User: What chemical problem does this site on NrdH-redoxin pose for an antibody?

Advisor: It is a helix with flanking loops, where greasy side chains lie among polar and charged ones. A binder has to cover the former while leaving the latter with water or a suitable partner.

User: Here are the sequences.

Target: MTIYTSPSCTNCQALKAYLKNKGIDFKEIDVSIDQDAFSKVVIKTKKMELPIIEYKDKYLVGFNINEIEKLYE

Starting antibody Fv: VH: QVQLQESGPGLVKPSETLSLTCTVSGGSINIENVAWGWIRQPPGKGLEWIGSIEYDGNTNYNPSLKSRVTISVDTSKNQFSLKMNSMTAADTAVYYCARALLFVRYSSDDPYTAPVNYWGQGTLVTVSS VL: QSALTQPPSVSGAPGQRVAISCTGSSANIGDGNYVHWYQQLPRTAPKLLIYGNKMKTSGVPDRFSGSQSGTSASLVITGLQPEDEADYFCQSYDDSLDADVFGTGTKVTVL

Co-folded model of the target and the binder:
Amino acid sequence: MTIYTSPSCTNCQALKAYLKNKGIDFKEIDVSIDQDAFSKVVIKTKKMELPIIEYKDKYLVGFNINEIEKLYE
Amino acid sequence: QVQLQESGPGLVKPSETLSLTCTVSGGSINIENVAWGWIRQPPGKGLEWIGSIEYDGNTNYNPSLKSRVTISVDTSKNQFSLKMNSMTAADTAVYYCARALLFVRYSSDDPYTAPVNYWGQGTLVTVSS
Amino acid sequence: QSALTQPPSVSGAPGQRVAISCTGSSANIGDGNYVHWYQQLPRTAPKLLIYGNKMKTSGVPDRFSGSQSGTSASLVITGLQPEDEADYFCQSYDDSLDADVFGTGTKVTVL
């Protein structure tokens, strides 16, 4: 699982806390540093909003627990 | 780590063609979802977009300059270039090469609203007799 | 280029708040196209400060913030510092010109 975050993003901190509590390993891409990686995912999702979750070629924009749980179905 | 460096003449005579090259280092010019561009700034004035070439070869030129501008890529040299015909004193400026990211345009399906995240150091081009 | 208008200059004492407007139209900012901001220190190339209306690049102090509303965008500097003295440019895409455009530029002076 790869997540796209920034230091100033409140929902990004909530997402990280949720994933850590569930014991889900993730790679974090800080978009304040790596704009190139963020551009590629923004093109696919057509949204410049944070956080973004990438898992097995699926993308979720925003922090929504119900949608995150559907990724594992 | 990507770095851009402009090269070319600092002096061009009126009516002649400006030819500038930008050398890309620290990364490949053959990269998806970027645009390679040229921006100029007359001394003491603002920034003017000249044009760009996207990774897929699509070109985008400032309408006021379009008739005399060509931007091209040489992937074998990791370079891109600007040709601007019919130079006048009004074209005296610092010329920057640039790399921009392609983002989403809200009004269309095409991905485009490009922040310029890498700038060359700039090269002064003077148009004088 | 004149599609995005900025005040020519703004000034403030150290510690004050300054705001830089970027006034566009329905063809650019009002069409939902993102705004990017550049800082140009004296005798240097511009550098990307904020992209996607409000996303700061690494190393940009917390006192900088960007926003967009309607056909306009704003860059705000709170707690103005002497090192913030620079030229600031907005950028967006204009759908009627089918081209990138820069704002007219704003010189920030620290008194």
């Amino acid at each position: 699982m790869t997540i796209y975050t920034s230091p100033s993003c409140t929902n990004c901190q909530a997402l990280k806390a949720y994933l850590k509590n569930k014991g889900i390993d993730f790679k974090e891409i800080d978009v304040s540093i790596d704009q190139d990686a963020f551009s590629k995912v923004v093109i696919k999702t057509k949204k410049m909003e944070l956080p973004i979750i990438e898992y097995k070629d699926k993308y979720l924009v925003g922090f929504n627990i119900n949608e995150i749980e559907k990724l594992y179905e | 780590q990507v770095q851009l460096q402009e090269s070319g003449p600092g002096l061009v005579k009126p009516s002649e063609t400006l030819s500038l090259t930008c050398t890309v280092s620290g990364g490949s010019i053959n990269i998806e979802n970027v645009a390679w561009g040229w921006i100029r700034q007359p001394p003491g004035k603002g920034l003017e977009w000249i044009g760009s070439i996207e990774y897929d070869g699509n070109t985008n030129y400032n309408p006021s300059l379009k008739s005399r501008v060509t931007i091209s890529v040489d992937t074998s040299k990791n370079q891109f270039s600007l040709k601007m015909n019919s130079m006048t004193a009004a074209d005296t400026a610092v010329y920057y090469c640039a790399r921009a990211l392609l983002f989403v345009r809200y009004s269309s399906d095409d991905p485009y609203t490009a922040p310029v995240n890498y700038w060359g150091q700039g090269t002064l081009v003077t148009v004088s007799s | 280029q004149s599609a995005l208008t900025q005040p020519p200059s703004v000034s403030g004492a150290p510690g004050q708040r300054v705001a830089i407007s970027c006034t566009g139209s329905s063809a650019n900012i009002g069409d939902g196209n993102y705004v990017h901001w550049y800082q140009q220190l004296p005798r240097t190339a511009p550098k990307l400060l904020i992209y996607g209306n409000k996303m700061k690049t690494s190393g940009v102090p917390d006192r900088f913030s960007g926003s967009q509303s309607g056909t306009s965008a704003s860059l705000v500097i709170t707690g103005l510092q002497p090192e913030d003295e620079a030229d600031y440019f907005c950028q967006s895409y204009d759908d009627s010109l089918d081209a990138d455009v820069f704002g007219t530029g704003t010189k920030v002076t620290v008194l």

How are changes judged?

Advisor: Structures and binding outcomes all come from computer prediction, with nothing measured at the bench. Each step is compared with the baseline, the best design so far. Numbering runs sequentially along each chain. Antibody residues are marked heavy or light, and the others belong to the target.

User: What does heavy P115Y, in CDR-H3, do?

Advisor: It ranks better and becomes the baseline. Proline makes no lasting target contact, whereas tyrosine rests against M48, probably because a broad ring suits methionine's flexible, sulfur-bearing side chain. Light M55 meanwhile shifts its contact from M48 to E49.

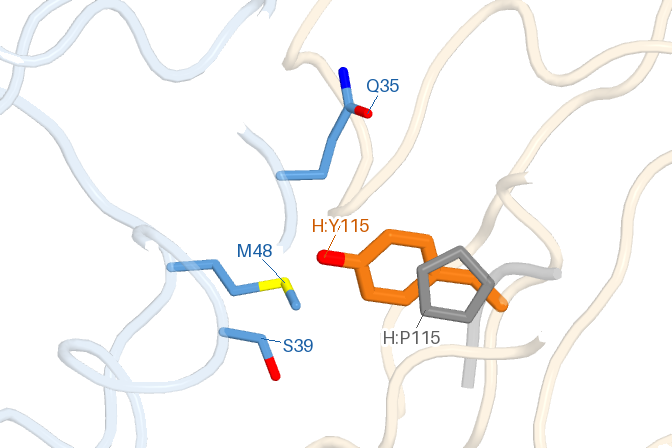
Heavy P115Y is shown with target Q35, S39 and M48, with the old side chain gray, the new one orange and target residues blue. In every panel, a dashed line is a polar contact in that particular model; some don't hold up in repeat predictions, and the text doesn't count them.

User: And heavy N33H, in CDR-H1?

Advisor: Predicted binding is unchanged. Histidine leans on I43 just as asparagine does, so the ring seems to add little. Asparagine stays.

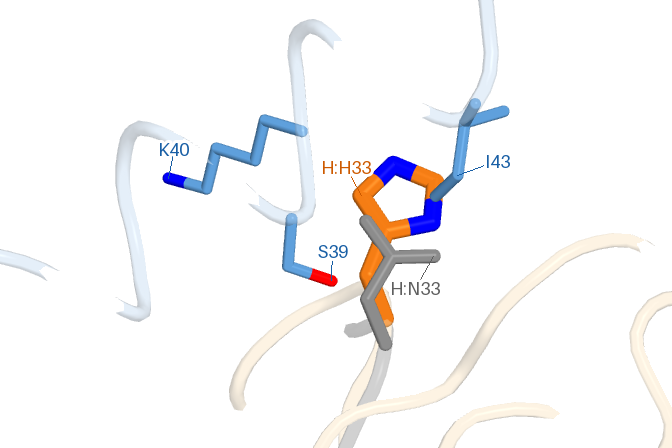
Heavy N33H is shown with target S39, K40 and I43.

User: What about heavy F103S, in CDR-H3?

Advisor: This is a predicted gain, and it is carried forward. Phenylalanine lies against M48, which serine only grazes. However, light H36 now reaches M48, heavy V104 meets V42, and heavy N33 meets K40. Removing the ring may give the surrounding residues room to settle.

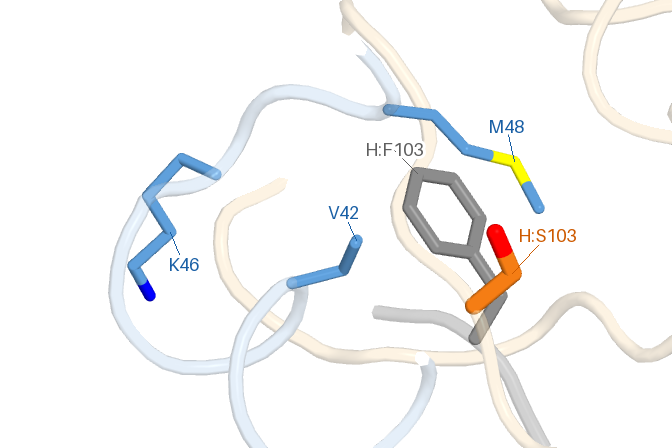
Heavy F103S appears with target V42, K46 and M48.

User: Does heavy D109Q, in the same loop, matter?

Advisor: It ranks about level, so the baseline stands. Aspartate only brushes K46, and glutamine has no persistent contact. The negative charge apparently contributes little here.

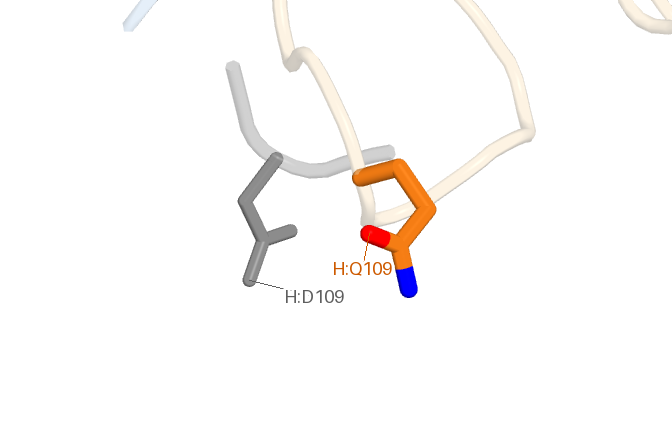
Heavy D109Q is shown with the old binder overlaid on the new pose and no target residue near enough to draw.

User: How does heavy Y115S fare?

Advisor: The modelled interface deteriorates sharply, and tyrosine is kept. Serine loses the contact with M48, as does light H36, while heavy V104 leaves V42. A hydroxyl without the ring seems unable to support this patch.

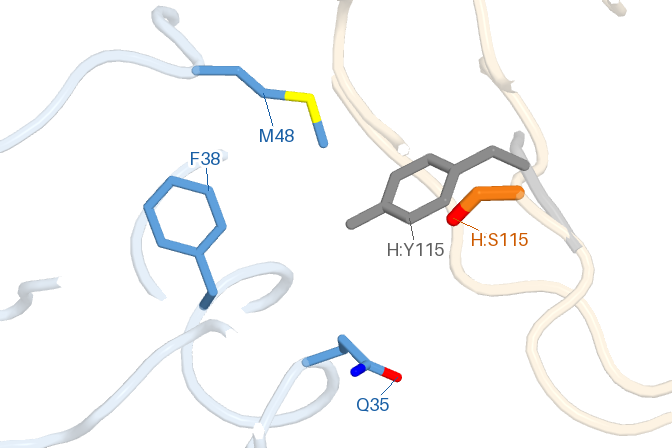
Heavy Y115S appears with target Q35, F38 and M48.

User: What happens with light T57E, in CDR-L2?

Advisor: It is a far poorer predicted binder and is dropped. Threonine just skims S32 and Q35, while glutamate hydrogen-bonds to Q35. But light Y51 loses its hydrogen bond to the V31 backbone, and light S58 loses both its backbone bond with S32 and its contact with I33. The longer, charged side chain probably displaces this edge of the interface.

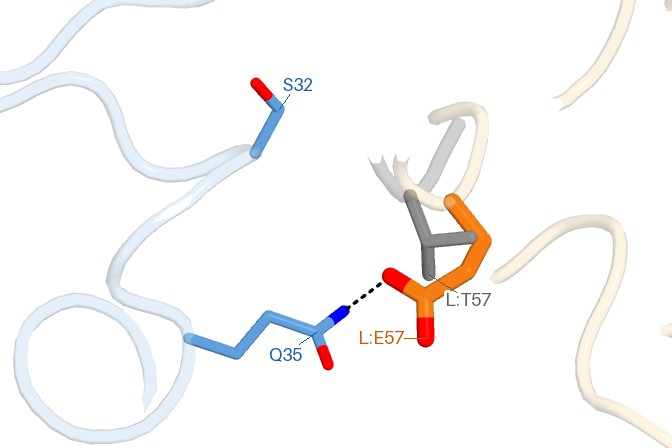
Light T57E is shown with target S32 and Q35.

User: And heavy V104A, in CDR-H3?

Advisor: The ranking hardly moves, so valine stays. Valine sits against V42 and K46, whereas alanine only grazes these and I43. Heavy N33 also leaves K40, light H36 leaves M48, and light M55 leaves F38. The contacts don't explain why these losses cost so little.

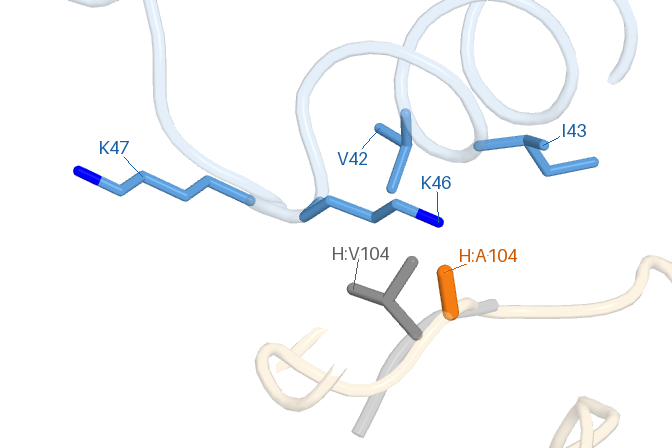
Heavy V104A appears with target V42, I43, K46 and K47.

User: What about light K56R, in CDR-L2?

Advisor: Predicted binding holds steady, as does the baseline. Both positive side chains only brush S8 and S32, so the swap has little to act on.

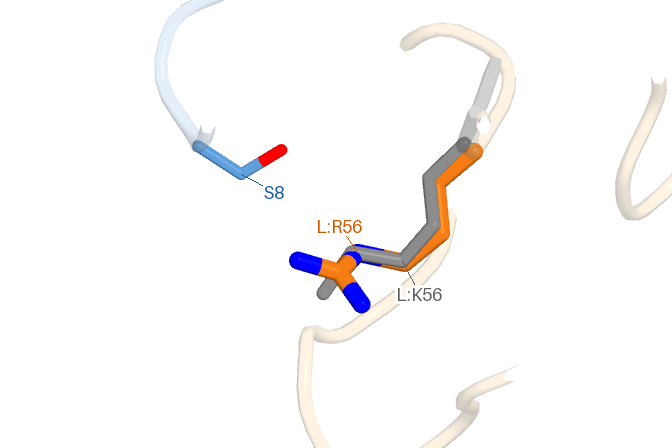
Light K56R is shown with target S8.

User: And heavy R99K, in CDR-H3?

Advisor: There is no predicted gain or loss. Lysine preserves arginine's salt bridge with D36, suggesting that either positive group serves. Arginine remains.

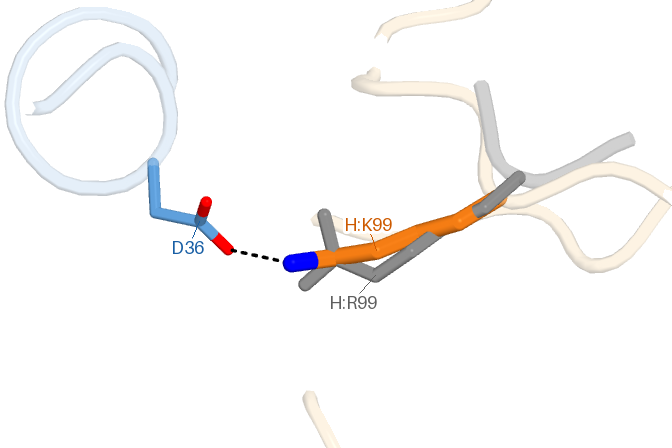
Heavy R99K is shown with target D36.

User: How does heavy Y115I do?

Advisor: It ranks far worse and is set aside. Tyrosine covers M48, but with isoleucine the complex has no reliable predicted arrangement, so there are no new contacts to interpret. Taken with proline and serine, this suggests that the position needs the reach or flat face of a ring, beyond greasiness alone.

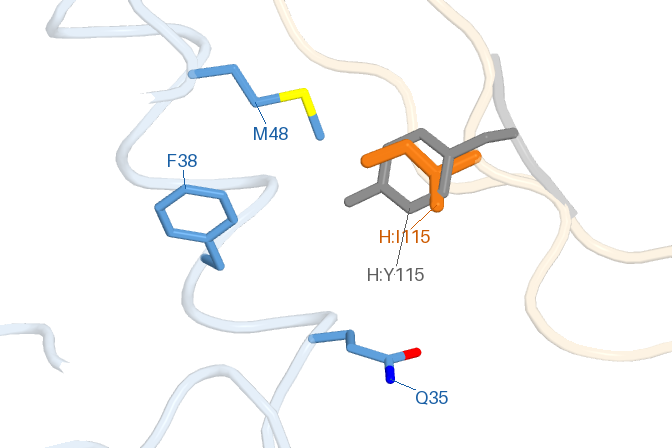
The heavy Y115I variant is overlaid on the earlier design's pose, with target Q35, F38 and M48.

User: What does light Y51G, in the framework, do?

Advisor: It brings a large predicted loss, so tyrosine stays. Its ring nestles against Q35, F38 and M48, and it hydrogen-bonds to the V31 backbone. With glycine, the prediction cannot place the antibody with confidence. Both kinds of interaction go at once, so their shares cannot be separated.

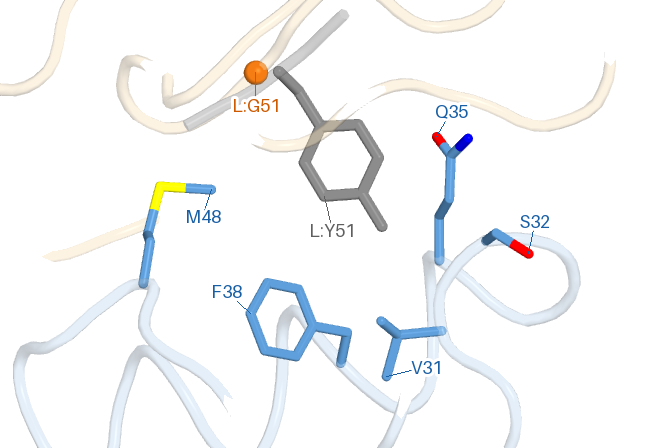
Light Y51G appears with target V31, S32, Q35, F38 and M48.

User: And light K56D?

Advisor: Predicted binding is essentially the same, and lysine is retained. Aspartate turns a glancing contact with S8 into a hydrogen bond. Heavy V104 gains I43, while light H36 loses M48. Since either charge is tolerated, this position is probably peripheral.

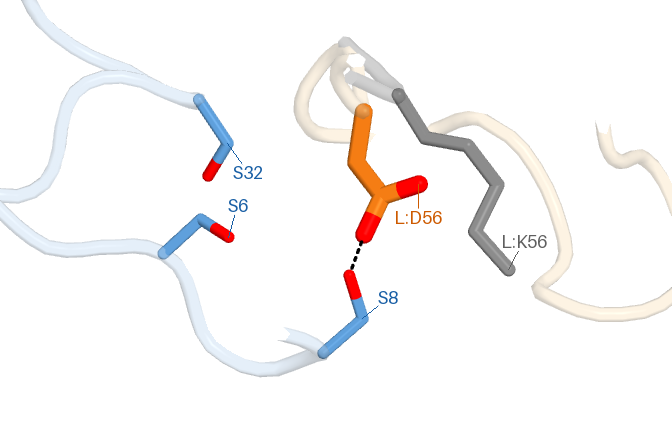
Light K56D is shown with target S6, S8 and S32.

User: What about heavy N33Q?

Advisor: It ranks alongside the baseline without replacing it. Asparagine here touches K40 and hydrogen-bonds to the D36 backbone. The longer glutamine keeps only the K40 contact, so that bond appears dispensable.

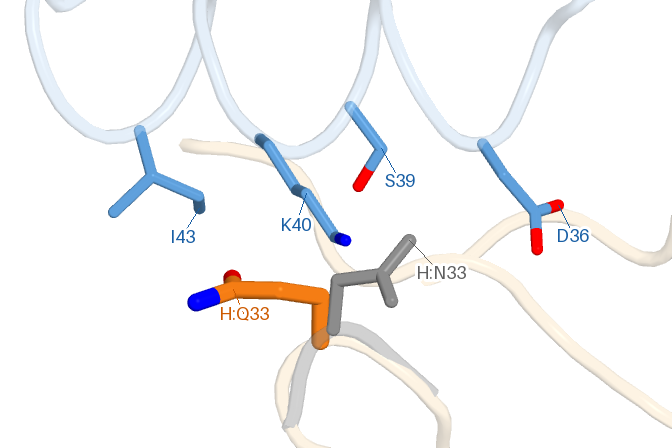
Heavy N33Q appears with target D36, S39, K40 and I43.

User: Does heavy L102F, in CDR-H3, change anything?

Advisor: The modelled interface is no better or worse, and leucine stays. Both residues hydrogen-bond to S39 through their backbone, which likely explains the indifference to this swap.

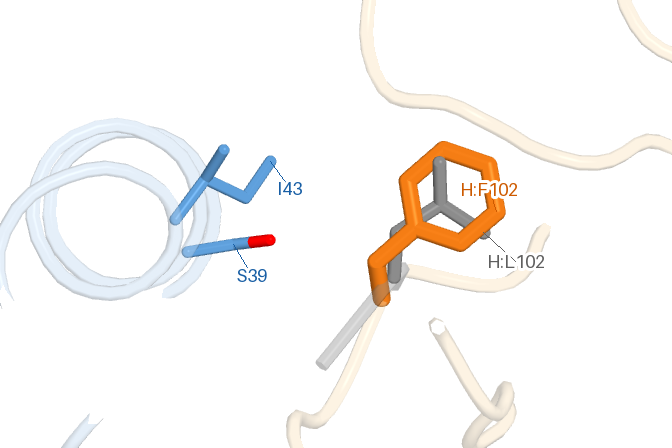
Heavy L102F is shown with target S39 and I43.

User: How about light M55I, in CDR-L2?

Advisor: Predicted binding is improved, making this the new baseline. Methionine spreads over F38, M48, E49 and L50, while isoleucine keeps to F38 and L50. Heavy N33 also loses K40. The lost contacts don't explain the gain, but a stiffer, branched side chain may fit that hydrophobic pair more snugly.

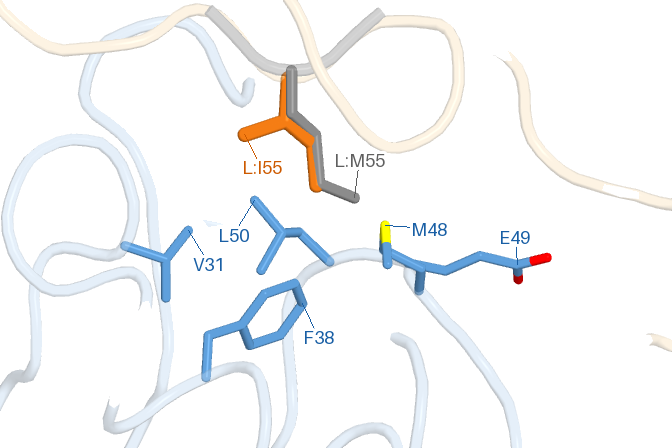
Light M55I appears with target V31, F38, M48, E49 and L50.

User: What does heavy N33H do on this baseline?

Advisor: Again it ranks about the same and is not adopted. Asparagine touches I43, whereas histidine touches K40. Heavy V104 picks up I43, and heavy D109 rests against K46 and forms a salt bridge with it. These additions bring no predicted benefit, perhaps because exposed charges are already well served by water.

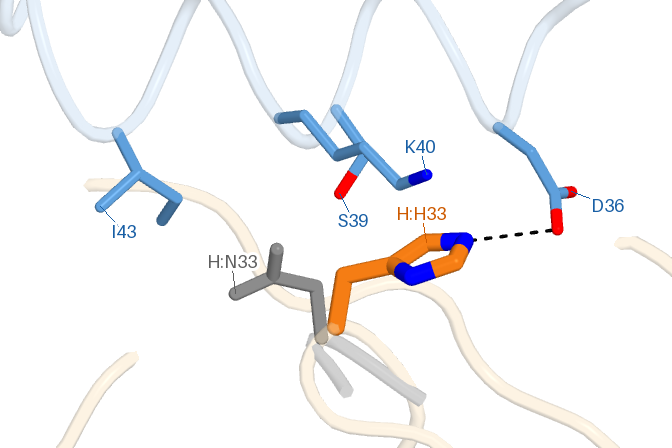
Heavy N33H is shown with target D36, S39, K40 and I43.

User: And heavy L101K, in CDR-H3?

Advisor: Predicted binding is greatly reduced, so leucine remains. It lies along Q35, D36 and S39 on the helix. Lysine trades that fit for a salt bridge with D36, and heavy V104 loses V42 and K46. Heavy R99 already pairs with D36, so another positive charge probably cannot repay the lost packing.

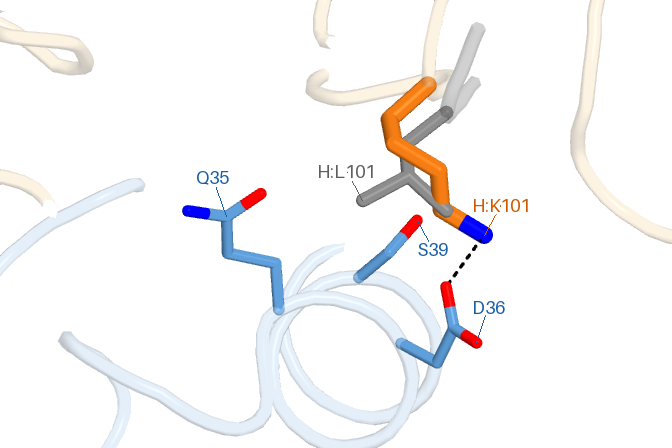
Heavy L101K appears with target Q35, D36 and S39.

User: Which design comes out best overall?

Advisor: The one combining heavy P115Y, heavy F103S and light M55I. It ranks far better than the start, and its interface is predicted with confidence.

Final sequence: VH: QVQLQESGPGLVKPSETLSLTCTVSGGSINIENVAWGWIRQPPGKGLEWIGSIEYDGNTNYNPSLKSRVTISVDTSKNQFSLKMNSMTAADTAVYYCARALLSVRYSSDDPYTAYVNYWGQGTLVTVSS VL: QSALTQPPSVSGAPGQRVAISCTGSSANIGDGNYVHWYQQLPRTAPKLLIYGNKIKTSGVPDRFSGSQSGTSASLVITGLQPEDEADYFCQSYDDSLDADVFGTGTKVTVL

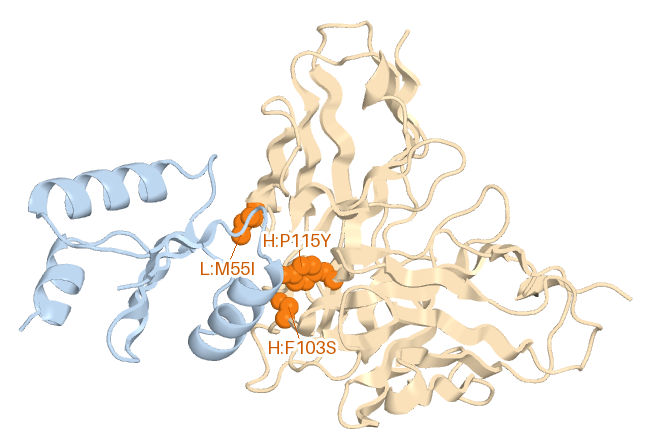
The whole final complex shows the target in pale blue, the binder in pale orange and the side chains that differ from the start as orange spheres.

User: So what does this target want from a binder?

Advisor: The predictions favor well-fitted cover over M48, F38 and the neighboring helix. That means tyrosine at heavy 115 against M48, tyrosine at light 51 spanning Q35, F38 and M48 while bonding to the V31 backbone, and leucine at heavy 101 along the helix. They also prefer isoleucine to methionine at light 55, against F38 and L50, and small serine to phenylalanine at heavy 103.

Arginine or lysine at heavy 99 pairs with D36. Heavy N117 also bonds to D36, light Y34 and H36 flank M48, and light S58 bonds to the S32 backbone, though no mutation tests these directly. Heavy 33, 102, 104 and 109 and light 56 tolerate the substitutions tried.

The predictions argue against replacing either key tyrosine with a smaller residue, and against lysine at heavy 101 or glutamate at light 57, where a new polar bond comes at the expense of the existing fit.